# Antibody recognition of a YCII-related domain-containing protein

The target is a YCII-related domain-containing protein, or possibly one domain of it, and the binder is an antibody Fv.

Target sequence: MFIVTVTYTAPLEDVEPLRPAHGDWLKQQIARRTLLVAGRQKALTGGVYLAPQMPVEDLGRLLATDPYVVGGVADHTVTEFTPHLVVPGLEALTVYE

Starting Fv: VH: QVQLQESGPGLVKPSETLSLTCTVSGFTGRFYDDHWVRQAPGKGLEWLGVIMTGEPPLYNTPFTSRLTISVDTSKNQFSLKLSSVTAADTAVYYCARDAGPDSYHWGQGTLVTVSS VL: EIVLTQSPDFQSVTPKEKVTITCRASQSVAEALHWYQQKPDQSPKLLIKHATSLMSGIPSRFSGSGSGTDFTLTINSLEAEDAATYYCQQSFKTPWTFGQGTKLEIK

Backbone model:
Amino acid sequence: MFIVTVTYTAPLEDVEPLRPAHGDWLKQQIARRTLLVAGRQKALTGGVYLAPQMPVEDLGRLLATDPYVVGGVADHTVTEFTPHLVVPGLEALTVYE
Amino acid sequence: QVQLQESGPGLVKPSETLSLTCTVSGFTGRFYDDHWVRQAPGKGLEWLGVIMTGEPPLYNTPFTSRLTISVDTSKNQFSLKLSSVTAADTAVYYCARDAGPDSYHWGQGTLVTVSS
Amino acid sequence: EIVLTQSPDFQSVTPKEKVTITCRASQSVAEALHWYQQKPDQSPKLLIKHATSLMSGIPSRFSGSGSGTDFTLTINSLEAEDAATYYCQQSFKTPWTFGQGTKLEIK
């Protein structure tokens, strides 16, 4: 799985006009299950996504379509990890059961 | 089946406030964007603004001082108030809800005439 | 704000012909470009979302293409019921804007 950290690279006033397009993009990824969770950082410095296992190049192509990236107001960083332990009800996050 | 219906007075006097409500039925999602769009008679479509779940509204620039969009999630309703209206505000007003792929629904529209 | 310019403004067409309507954006809107059909005294009807995605219940003779600044709506075999005004709309950057419209009439 991947943790994607989104960091704004522009003032919030430049981010705001892109926020509806970004929200729509997130709804598309949640519906397609290419992202599993998306949220805003409490410090208002960006966001965090949880992505399922996929080729890292496919994740990179997906993230390049984010309106925040297309509009030049945010960058992504990616951390890959293996979910070994989950709470009851989230067993689907374990890739190798 | 998701349905949207605009309601409110069809006639408003100049300088007064236009007030409309959109009632949404048949919808069970938690995250959606609610829009108001208008169309003057014989003219094209004009976007007025949006309120996204958990966010403050965003307005089209000419309307920022006169327009208020609000939501009542307990009634599954969202509203528009446009103050200081003139004849130029005469239009059909549409509400719409976007809840993701294949979940984009428009109301039937309601004509509001601004006349003294 | 992002200006959308449609072409043509008006077209009189014969049934079963292929119709192409273009929309040019004043700056890139990526793929956040949508197509609507509006018949007289009706609300707009979303045909195509995100440049190419055909909405549920829309006939397959409708298709969309393009990205960035140049977009096309195609009707592959025009039906009499397709006489309407067609609008493009961008949702990339607020304020959201519509094209001026393209009116199709049947000969």

The site is mostly helical. It spans target E16 to A31 and a second stretch from T65 to G71, with R40 contributed by a strand. Charged R19, D24, K27 and R40 lie beside nonpolar L18, P20, P67 and V70.

All structures and outcomes here are computed predictions, and none comes from an experiment. Numbering is sequential along each chain, with no antibody scheme applied. Antibody residues are labelled heavy-chain or light-chain, and unlabelled ones belong to the target. Each round mutates the current lead, the best design so far, and is compared with it.

## Round 1: light-chain A30W

Light-chain A30W, in CDR-L1, ranks about level with the starting design. The alanine only grazes target V70, whereas tryptophan rests against both T65 and V70. The larger side chain fits, but its added contact brings no clear benefit, and the start remains the current lead.

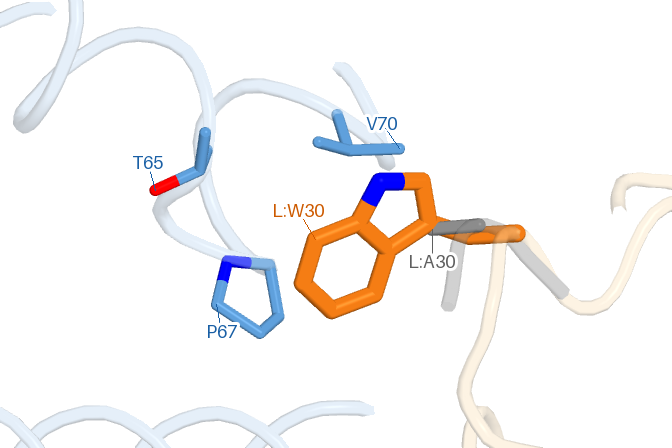
Light-chain A30W near target T65, P67 and V70, with the old side chain gray, the new one orange and target residues blue. The close-ups each come from a single predicted structure, whose polar contacts are dashed; only those that persist from model to model count as bonds in the text.

## Round 2: heavy-chain M52V + E55D

The CDR-H2 pair heavy-chain M52V + E55D leaves the ranking essentially unchanged. Both shorter side chains stop packing against target R19, although valine still meets P20 and aspartate preserves the salt bridge to R40. Elsewhere, heavy-chain F31 settles against G23 and K27, and heavy-chain D98 gains a backbone hydrogen bond with K27. These gains may offset the losses. Neither mutation is kept.

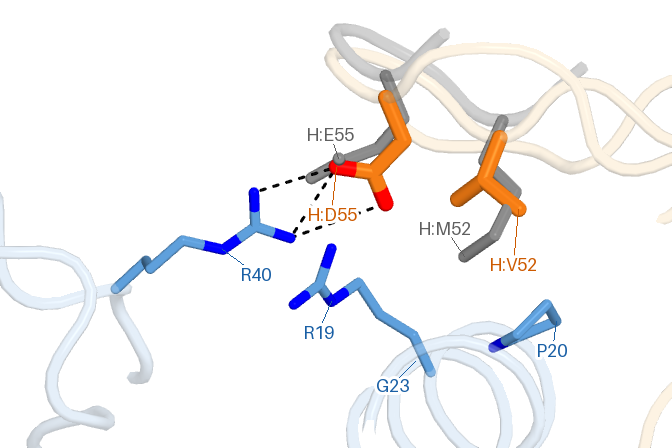
Heavy-chain M52V + E55D with target R19, P20, G23 and R40.

## Round 3: heavy-chain M52E

Heavy-chain M52E ranks higher and becomes the current lead. Methionine lies against target R19 and P20. Glutamate, of similar length, retains the proline contact and forms a salt bridge with the arginine. The gain probably comes from answering a positive charge that methionine could only cover.

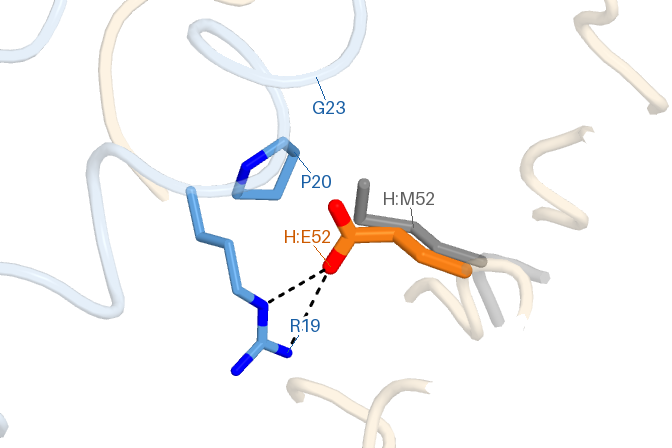
Heavy-chain M52E beside target R19, P20 and G23.

## Round 4: heavy-chain E52W

With heavy-chain E52W, the design ranks far lower. Tryptophan cannot reproduce the glutamate's salt bridge to target R19, and its bulk may be hard to accommodate beside P20. The complex cannot be modelled reliably, so this explanation rests on chemistry alone. Glutamate stays.

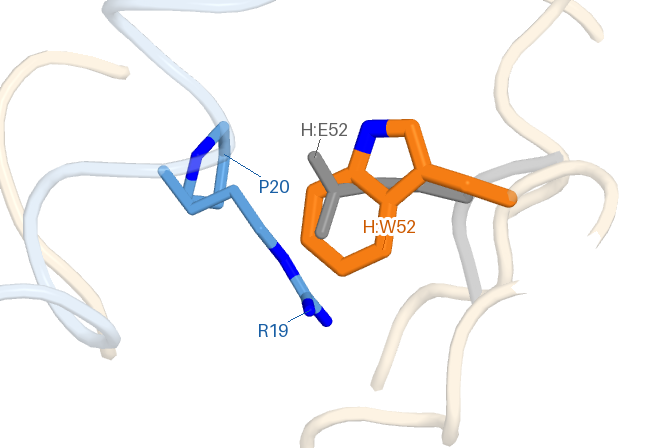
Heavy-chain E52W with target R19 and P20.

## Round 5: light-chain H50Q + T94M

Light-chain H50Q + T94M ranks far lower and is dropped. In CDR-L2, the histidine hydrogen-bonds to target D24 and Q28 and leans on Q28, while glutamine scarcely reaches D24. That aspartate also loses a salt bridge with light-chain K49 and ends up near the like charge of heavy-chain D33.

In CDR-L3, methionine preserves the threonine's backbone hydrogen bond to P17 and its packing against P17 and P20. The disrupted polar network is the likelier cause, though neither mutation is tested alone.

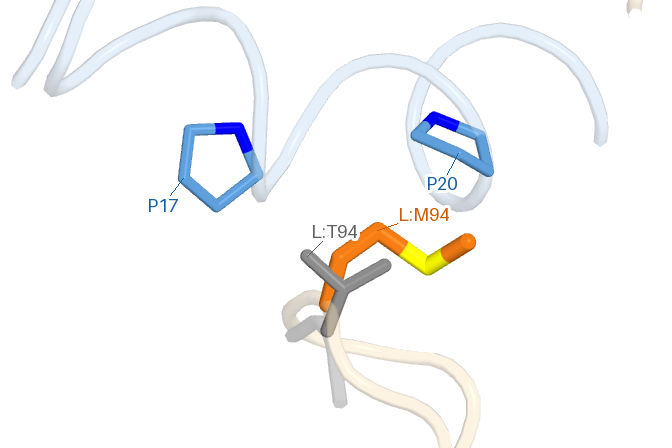
Light-chain T94M next to target P17 and P20.

## Round 6: heavy-chain E55P + light-chain S91E

Combining heavy-chain E55P + light-chain S91E places the design far lower, so neither is retained. Proline still touches target R19 but forfeits the salt bridges that glutamate makes to R19 and R40 in the current lead. Heavy-chain L58 also loses its contact with R19, as does light-chain T94 with P20. The new CDR-L3 glutamate, like the serine before it, merely brushes A21. Lost charge pairing is a plausible cause, but either mutation may contribute.

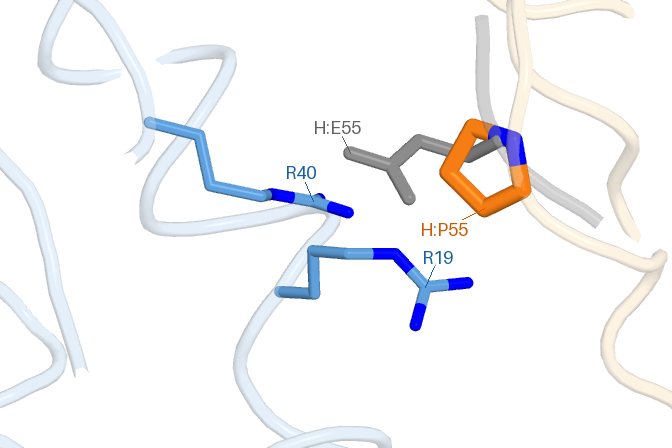
Heavy-chain E55P with target R19 and R40.

## Round 7: light-chain F92T

On its own, light-chain F92T ranks far lower. This CDR-L3 phenylalanine covers a hydrophobic patch formed by target L18, P67 and V70. The small, polar threonine makes only glancing contact with P17, L18 and A21. Uncovering the patch probably accounts for the fall, and phenylalanine is kept.

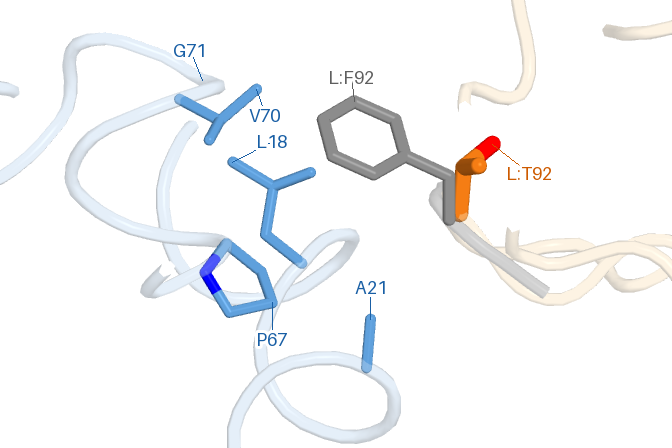
Light-chain F92T among target L18, A21, P67 and V70.

## Round 8: heavy-chain L58D + light-chain W96V

Heavy-chain L58D + light-chain W96V ranks far lower and is set aside. In the current lead, the CDR-H2 leucine lies across target E16, R19 and P20, and the CDR-L3 tryptophan lightly touches P20. No dependable arrangement emerges for the mutant. Aspartate might repel E16, and valine might leave a gap, but there are no reliable contacts to support either idea.

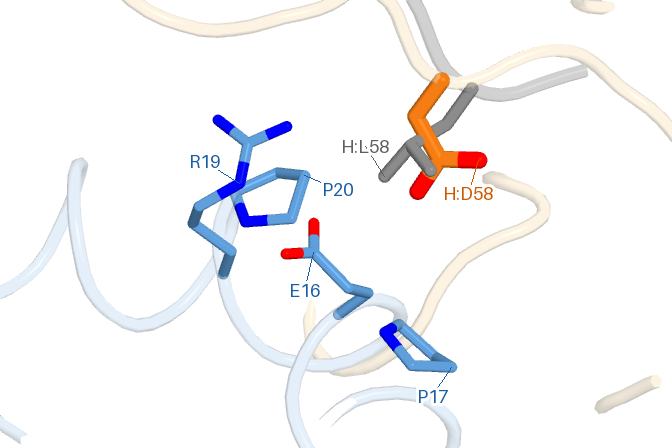
Heavy-chain L58D with target E16, P17, R19 and P20.

## Round 9: heavy-chain L58I + light-chain F92I

The variant heavy-chain L58I + light-chain F92I ranks far lower, leaving the current lead in place. The heavy-chain isoleucine maintains the leucine's contacts with target E16, R19 and P20. The light-chain isoleucine gives up the ring's packing on L18, P67 and V70, and only skims P17, L18 and A21. Together with round 7, this suggests that short, beta-branched side chains cannot span the patch, although a heavy-chain contribution is not excluded.

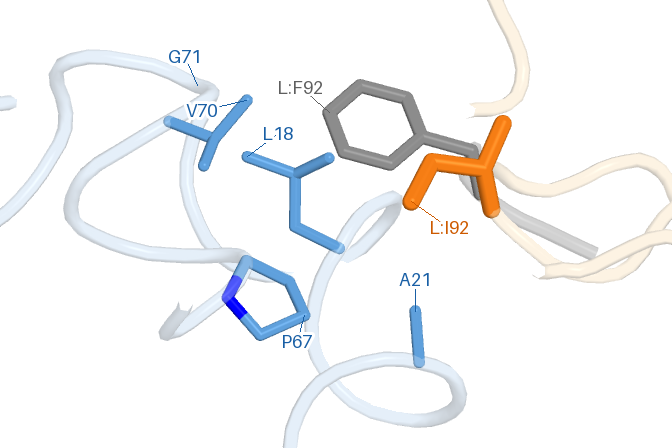
Light-chain F92I near target L18, A21, P67 and V70.

## Round 10: heavy-chain E55S

Heavy-chain E55S sends the design far lower in the ranking. Serine hydrogen-bonds to both target R19 and R40, but the glutamate's salt bridges and its packing along R19 are gone. Because this mutation stands alone, it suggests that a small neutral partner serves these arginines much less well than a carboxylate. The glutamate is retained.

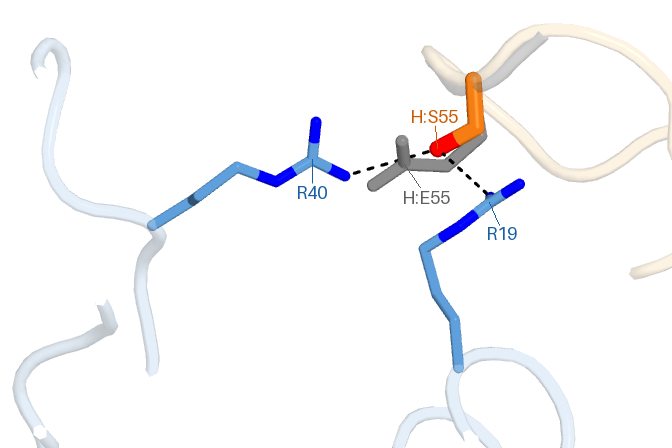
Heavy-chain E55S beside target R19 and R40.

## Round 11: heavy-chain V50W + E52Y

Heavy-chain V50W + E52Y, both in CDR-H2, ranks far lower and is not carried forward. Tryptophan presses against target R19 and P20, where valine hardly reached P20. Tyrosine, however, finds no stable target contact, so the glutamate's salt bridge disappears, and heavy-chain E55 no longer packs along R19. The added aromatic contact apparently cannot compensate, and the two rings may crowd the loop.

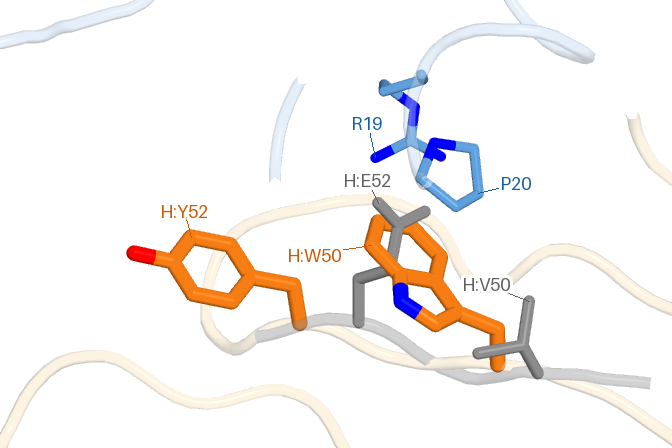
Heavy-chain V50W + E52Y with target R19 and P20.

## Round 12: heavy-chain D33S + light-chain S91R

Heavy-chain D33S + light-chain S91R ranks higher, and both mutations enter the current lead. In CDR-H1, serine surrenders the aspartate's salt bridge to target K27 and only brushes D24 and K27. In CDR-L3, arginine replaces a faint contact with A21 by a salt bridge to D24, while light-chain K49 and H50 lose their bonds to that aspartate.

Heavy-chain F31 now meets K27, heavy-chain V50 meets P20, and light-chain T94 adds a hydrogen bond to the P17 backbone. The new charge pair may drive the gain, but this round alone cannot separate the mutations.

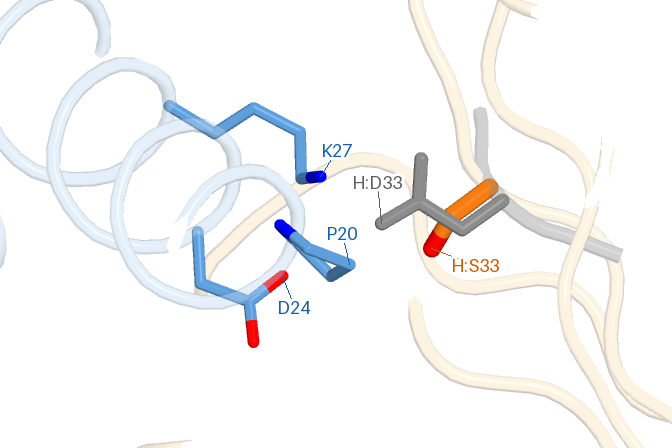
Heavy-chain D33S near target P20, D24 and K27.

## Round 13: heavy-chain S33D

The reversion heavy-chain S33D ranks about the same, so serine stays. The restored aspartate makes only marginal contact with target K27. Light-chain K49 and H50 regain their bonds to D24, while heavy-chain F31 and V50 lose their new packing. Since undoing this mutation has little effect, light-chain S91R is the probable source of the previous gain.

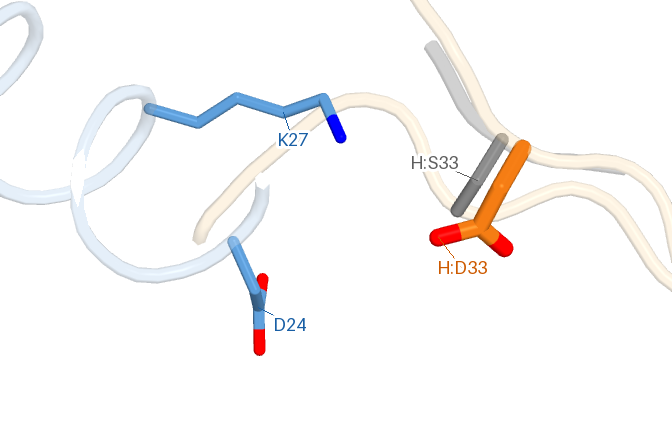
Heavy-chain S33D with target D24 and K27.

## Round 14: heavy-chain S33D + light-chain K93Y

Heavy-chain S33D + light-chain K93Y ranks on a par with the current lead and is not adopted. Here the aspartate does form a salt bridge with target K27, while heavy-chain V50 loses its packing on P20. In CDR-L3, tyrosine keeps the lysine's contact with L18 but not with P17. Both positions appear tolerant of these exchanges.

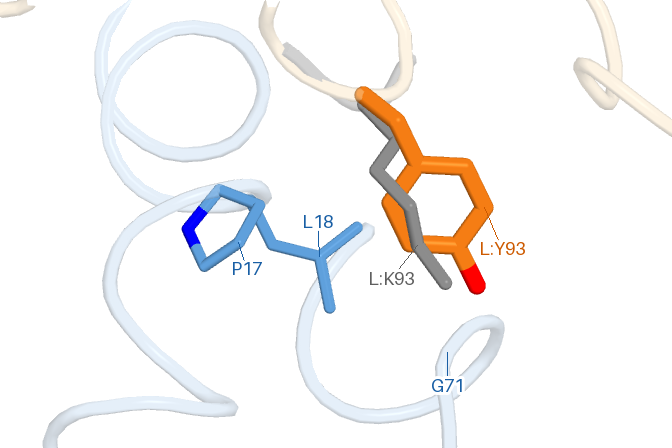
Light-chain K93Y beside target P17, L18 and G71.

## Round 15: heavy-chain G100L + light-chain F92L

With heavy-chain G100L + light-chain F92L, the design ranks far lower, and both are discarded. The CDR-H3 leucine rests on target K27, which glycine scarcely reached, and the light-chain leucine meets L18, P67 and V70 as phenylalanine did. The contacts do not explain the drop. The loop may need glycine's backbone freedom, or leucine may fill the patch less well than a flat ring.

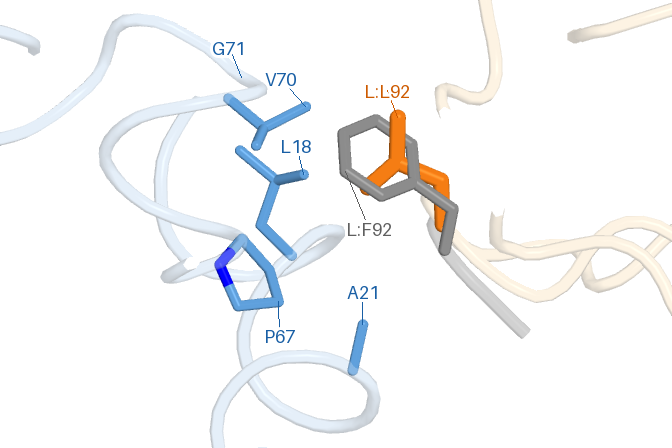
Light-chain F92L among target L18, A21, P67 and V70.

## Round 16: light-chain A32Y + R91S

Light-chain A32Y + R91S ranks higher and becomes the current lead. The CDR-L1 alanine has no lasting target contact, whereas tyrosine reaches across to D24 and P67. Restoring serine removes the arginine's salt bridge to D24 and leaves only slight contact with A21 and D24.

Light-chain H50 now hydrogen-bonds to D24 and lies against it. Light-chain T94 trades its extra hydrogen bond to P17 for packing, and heavy-chain V50 loses its packing on P20. The tyrosine plausibly fills unused space between the two helical stretches, although its effect is not isolated from the reversion.

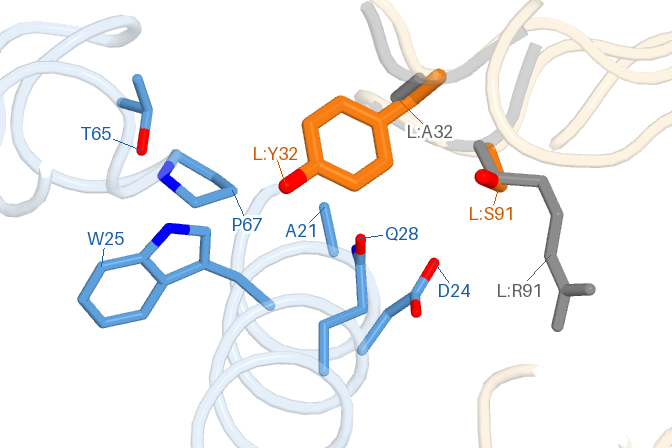
Light-chain A32Y + R91S with target A21, D24, W25, Q28, T65 and P67.

## The resulting design: heavy-chain D33S + M52E with light-chain A32Y

The round 16 design is the best of the series. It ranks far higher than the start, and its interface is predicted with confidence. It carries heavy-chain D33S + M52E and light-chain A32Y, with light-chain position 91 back at serine.

Final Fv: VH: QVQLQESGPGLVKPSETLSLTCTVSGFTGRFYSDHWVRQAPGKGLEWLGVIETGEPPLYNTPFTSRLTISVDTSKNQFSLKLSSVTAADTAVYYCARDAGPDSYHWGQGTLVTVSS VL: EIVLTQSPDFQSVTPKEKVTITCRASQSVAEYLHWYQQKPDQSPKLLIKHATSLMSGIPSRFSGSGSGTDFTLTINSLEAEDAATYYCQQSFKTPWTFGQGTKLEIK

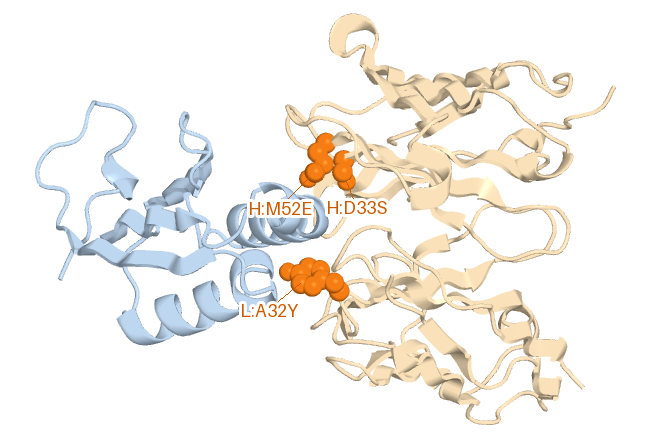
The whole final complex, with the target pale blue, the binder pale orange and side chains that differ from the start as orange spheres.

## What this target wants from a binder

The predictions favor acidic side chains at heavy-chain positions 52 and 55, facing target R19 and R40. Glutamate suits both, and aspartate at heavy-chain 55 is tolerated in the one pairing tried. Alongside them, heavy-chain L58 supplies nonpolar contact around P20.

On the light chain, they favor phenylalanine at position 92 over target L18, P67 and V70, and histidine at position 50 for hydrogen bonds to D24 and Q28. Arginine at light-chain 91 appears to be a useful partner for D24, but light-chain Y32 with S91 ranks higher still. Light-chain T94 holds P17 through a backbone hydrogen bond, while light-chain positions 30 and 93 and heavy-chain position 33 allow some latitude.

The predictions argue against bulky aromatics at heavy-chain 52, loss of charge at heavy-chain 55 and short, branched residues at light-chain 92. Paired mutations also suggest caution with an acid at heavy-chain 58 and with replacing heavy-chain G100 or light-chain H50 or W96. Extra contact alone does not ensure better predicted binding, which appears to depend on matching charge at the arginines and shape at the hydrophobic patch.